# Side-chain changes in a minibinder against an ArsR-type protein

The target is a bacterial HTH arsR-type domain-containing protein.

Target sequence: MGNVCQVAIVHKEKVASVKNNLKDKDLSTLLILGKCFSDSSRIKIFYTLETYKEMCVCDLAAILNASIATTSHHLRFLKKNEIAKSRQDGKVVYYSLANEEILSAVQDFLKLSENISMKI

Starting minibinder: PTDLGLSDAQYSDLFRGFLAYLDQQDADDDEPMDEVNEKLARGQAAEVAPYYGEENFELLVEWFLEILEAA

All structures and binding effects described here are predicted by computation, and none has been measured.

## The central loop and helix 2

The first change is A27->I, in the binder's central loop between helices 1 and 2. A27 rests against the target's R76 and makes a backbone hydrogen bond to its K80. With A27->I, the modelled complex seems more loosely bound, so the starting sequence remains the working design. Isoleucine touches target H73 and R76, but the bond to K80 is gone. Its branched bulk may shift a loop that fits closely around alanine.

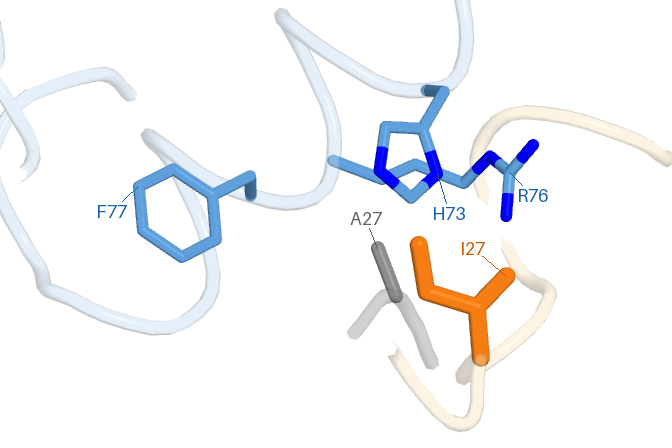
A27->I beside target H73, R76 and F77, with the old side chain gray, the new one orange and target residues blue. Here and below, any dashes link polar atoms that lie close in one sampled model; the text follows the consensus of the predictions, so the two can differ.

L40->V shortens a helix 2 side chain that only grazes target R76. This variant is predicted to bind about as strongly as the working design and is not kept. Valine makes no lasting target contact, and there was probably little to lose here.

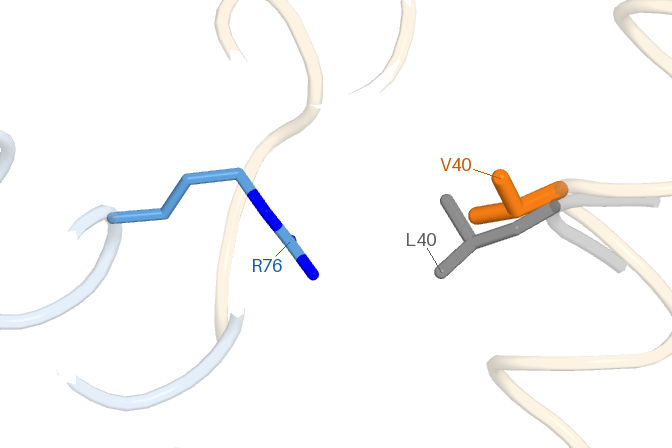
L40->V with target R76.

## The C-terminal end and the central loop

L68->N alters helix 3, where leucine lies against target A69 and the two backbones share a hydrogen bond. For this variant, predicted binding deteriorates sharply. No reliable bound arrangement emerges, so the new contacts are unknown. Asparagine has the same backbone groups, which suggests that the nonpolar side chain is needed to hold this segment in place.

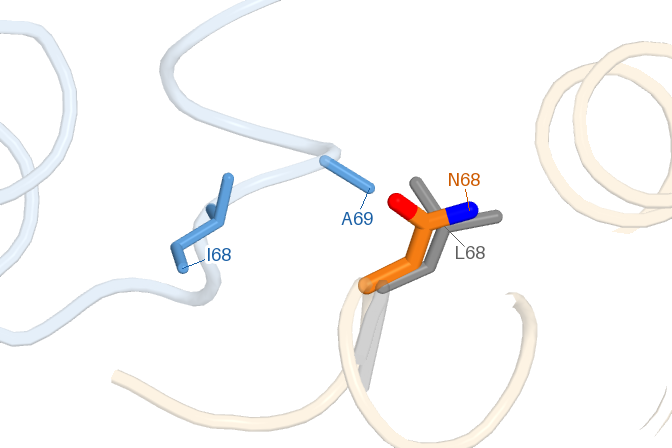
L68->N with target I68 and A69.

D29->V removes a loop carboxylate that forms a salt bridge with target R42, from a residue that also leans on target F77. Benchmarked against the working design, the variant ranks lower for predicted binding. Valine keeps the F77 contact and reaches target K35, while binder D30 pairs with K35 and binder F15 meets target I68. These gains apparently do not repay the lost charge pair with arginine.

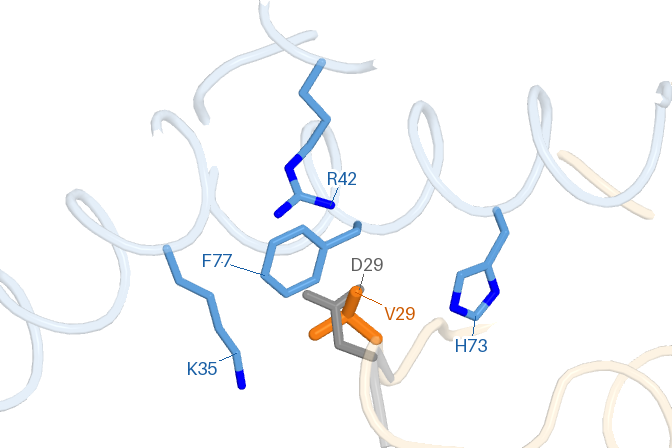
D29->V among target K35, R42, H73 and F77.

A71->L enlarges the binder's last residue, which brushes target A66 and S67. If it is introduced, the computed verdict for binding is severe impairment. The variant cannot be placed on the target with confidence. Leucine may be too large for this spot, although alanine's faint contacts do not establish a cause.

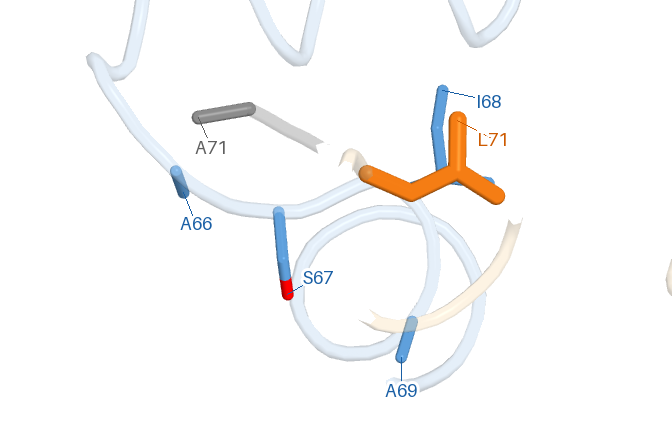
A71->L, with the variant laid onto the earlier design's pose near target A66, S67, I68 and A69.

## Helix 1 and the C-terminal end

L22->S puts a small polar residue in helix 1, where leucine makes a backbone hydrogen bond to target R76. With L22->S, the complex is predicted to be far more loosely bound. There is no dependable structure to inspect. A backbone bond alone does not explain a need for leucine, so its side chain may support the local fold.

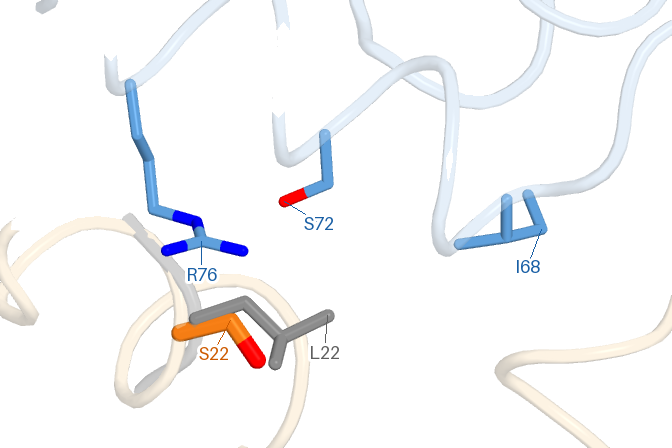
L22->S with target I68, S72 and R76.

A70->S adds a hydroxyl to the binder's tail, where the backbone of A70 hydrogen-bonds to that of target I68. The variant is expected to bind more strongly, and it becomes the working design. Serine makes the same backbone bond, so the contacts do not explain the gain. A small polar residue may simply suit the end of the chain.

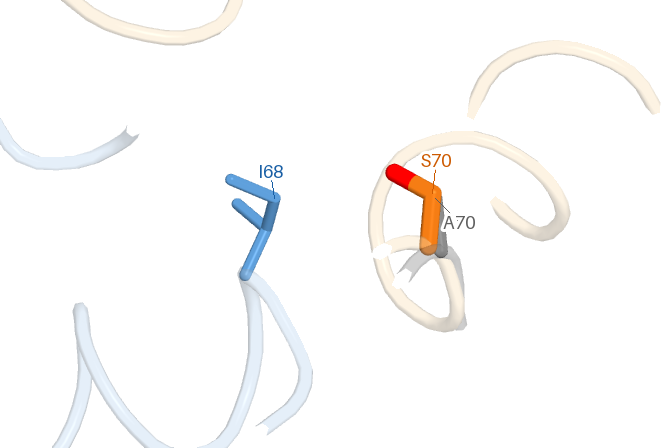
A70->S beside target I68.

Next door in helix 3, E69->A removes an acidic side chain with only a marginal contact to target S67. For this variant, modelled binding probably persists unchanged, and E69 stays. Alanine skims S67 just as lightly, suggesting that the charge contributes little.

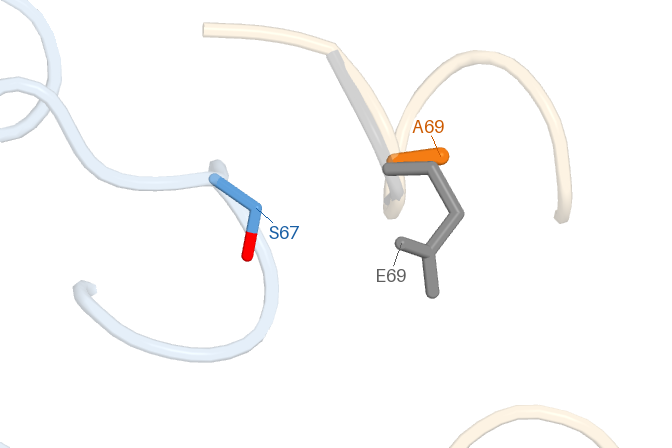
E69->A beside target S67.

L19->Q replaces a helix 1 leucine that sits against target V57. Compared with the working design, the variant ranks far lower for predicted binding. Glutamine leaves V57 and only grazes target V93, and binder D23 no longer packs against target Y95. Binder A27 and D28 pick up contacts with target H73, and D28 pairs with target K80, without making up the deficit. The likely cost is the loss of a hydrophobic match between leucine and valine.

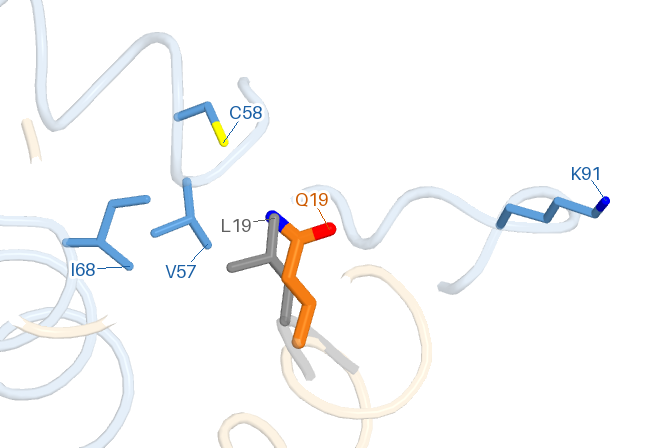
L19->Q among target V57, C58, I68 and K91.

S70->P returns to the tail serine and its backbone bond with target I68. If proline is introduced, the forecast for binding is essentially no change, and serine is retained. Proline, which has no backbone NH to donate, makes no stable target contact. Binder E69, however, now hydrogen-bonds to target S67 and touches target A69, which may compensate.

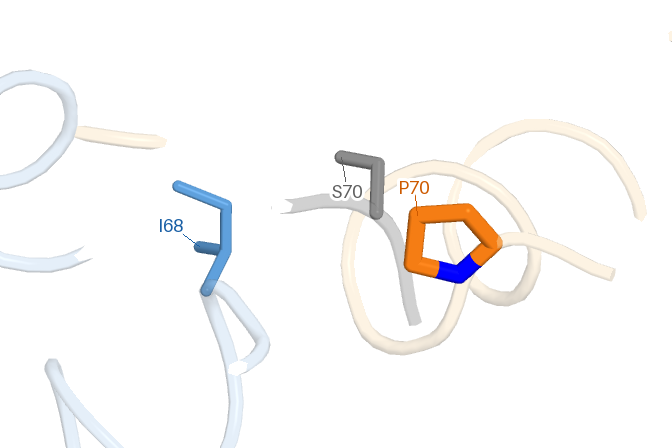
S70->P beside target I68.

## Helix 1 and the acidic loop

D26->P changes a loop residue whose backbone hydrogen-bonds to target R76. With D26->P, the modelled complex seems about as tightly bound, and the working design keeps aspartate. Proline preserves the bond to R76, so the loop can apparently accommodate its rigid ring.

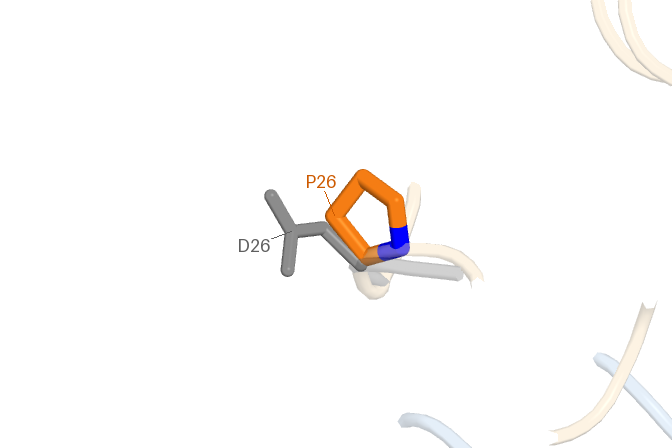
D26->P, with no target residue near enough to be drawn.

R16->Y exchanges a helix 1 arginine that lies against target K91, placing like charges close together. Assessed for binding to the target, the variant is predicted to hold more strongly than the working design, and the change is carried forward. Tyrosine contacts both K91 and target V92, and binder S12 gains a hydrogen bond to K91. The change probably relieves repulsion while offering a flat ring to the lysine's hydrocarbon stem and the neighbouring valine.

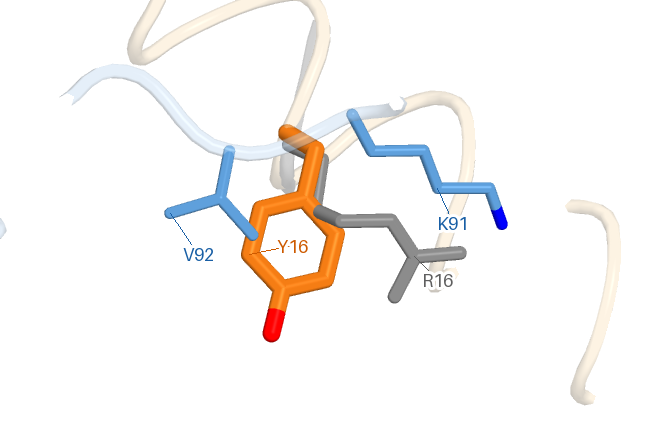
R16->Y with target K91 and V92.

E31->D shortens a loop glutamate that has no persistent partner on the target. For this variant, computed binding improves, and D31 joins the working design. Aspartate rests against target H73 and hydrogen-bonds to it. Binder A27 also gains contact with H73, while binder D26 settles against target K80 and forms a salt bridge. Since the charge is unchanged, the benefit probably comes from geometry, with the shorter side chain helping the whole loop to seat.

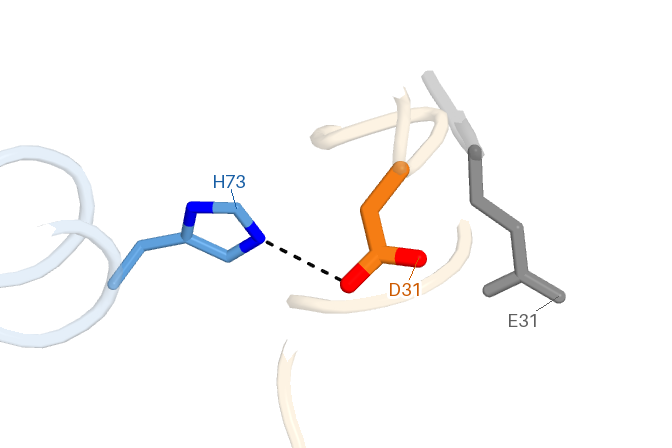
E31->D beside target H73.

L22->F places an aromatic ring at the helix 1 position that bonds through its backbone to target R76. Set against the working design, the variant ranks much lower for predicted binding. Phenylalanine keeps that bond and touches target I68 and S72, and binder F15 also reaches I68, but binder D26 loses its hold on target K80. The ring may push the adjoining loop out of position. Since serine also fares badly, this site seems to need a nonpolar residue of about leucine's size and shape.

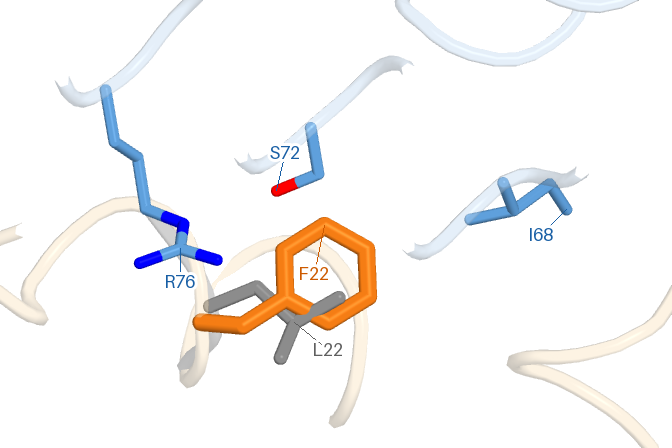
L22->F with target I68, S72 and R76.

D28->V replaces a loop aspartate that makes a backbone hydrogen bond to target H73 and a salt bridge with target K80. If valine is introduced, the predicted result is a large loss of binding. It scarcely reaches H73, binder D26 also parts from K80, and binder A27 trades H73 for K80. Removing one carboxylate thus appears to disturb its neighbours too, leaving the lysine without either acidic partner.

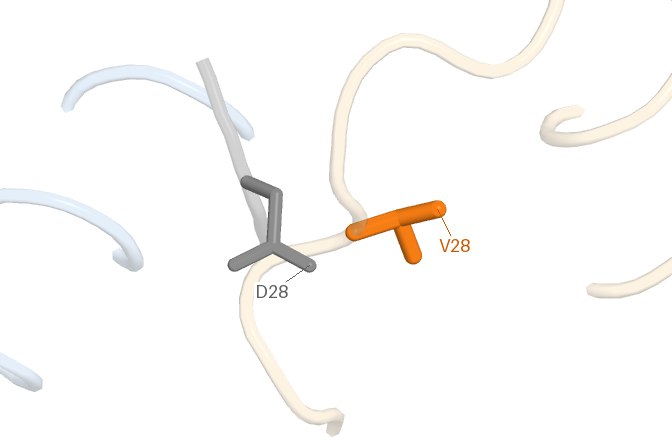
D28->V, with the old binder laid onto the new pose and no target residue near enough to be drawn.

D23->A trims a well-connected helix 1 residue. Aspartate forms a salt bridge and a backbone hydrogen bond with target K79, hydrogen-bonds to target S86 and Y95, and lies against target V93 and Y95. With D23->A, the predicted complex seems about as tightly bound, and the change is not adopted. Alanine retains only the backbone bond, and binder D26 loses its salt bridge with target K80. The contacts do not explain this tolerance. Perhaps the aspartate's bonds only just repay the cost of stripping water from its charge.

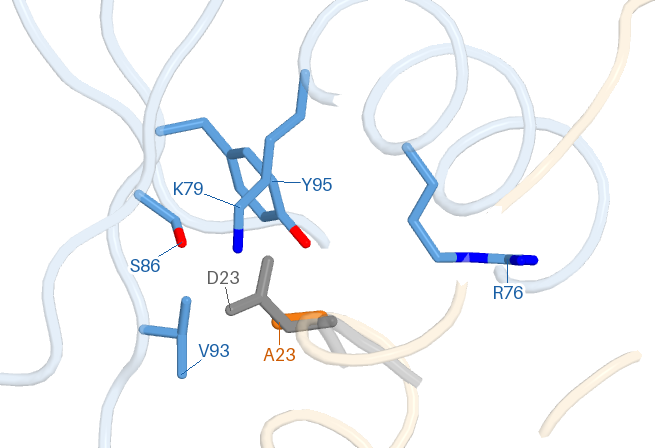
D23->A among target R76, K79, S86, V93 and Y95.

## Where helix 2 meets the loop

M33->N puts a shorter, polar side chain in helix 2, where methionine lies across target A69 and H73. The variant is expected to bind less strongly than the working design, so M33 stays. Asparagine has no sustained target contact, and binder D31 lets go of H73, which instead meets binder P32 and the backbone of binder D30. Methionine probably supplies nonpolar packing and also keeps the loop aligned on the histidine.

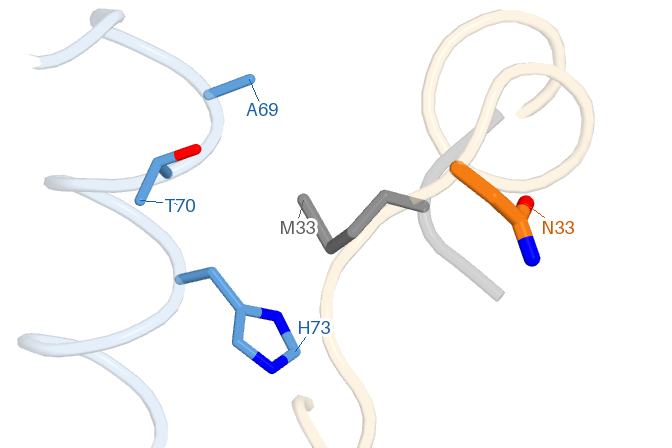
M33->N with target A69, T70 and H73.

## What the target wants from a binder

The best design of the series carries A70->S + R16->Y + E31->D. It ranks far above the start for predicted binding, and its interface is modelled with confidence.

Final sequence: PTDLGLSDAQYSDLFYGFLAYLDQQDADDDDPMDEVNEKLARGQAAEVAPYYGEENFELLVEWFLEILESA

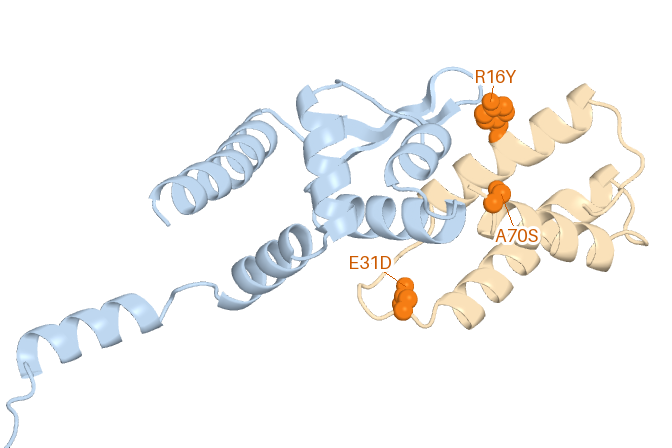
The whole final complex, with the target pale blue, the binder pale orange and side chains that differ from the start as orange spheres.

Along helix 1, the predictions favor leucine at 19 against target V57, leucine at 22, and tyrosine over arginine at 16, beside target K91 and V92. They argue against a polar residue at 19 or 22 and an aromatic ring at 22.

In the central loop, they favor aspartates facing basic and polar target residues: D28 for K80, D29 for R42 and D31 for H73. Position 27 does better small, and position 33 with a long nonpolar side chain against target A69 and H73. Branched hydrophobic replacements at 27, 28 and 29 are best avoided.

At the C-terminal end, they favor leucine at 68, serine or proline at 70 and a small residue at 71, next to target I68 and A69. Binder positions 23, 26, 40 and 69 each tolerate the one replacement tried, even the well-connected D23. Overall, the predictions favor closely fitted nonpolar side chains on either side of an acidic loop, and extra contacts tend not to help when they cost that loop its salt bridges.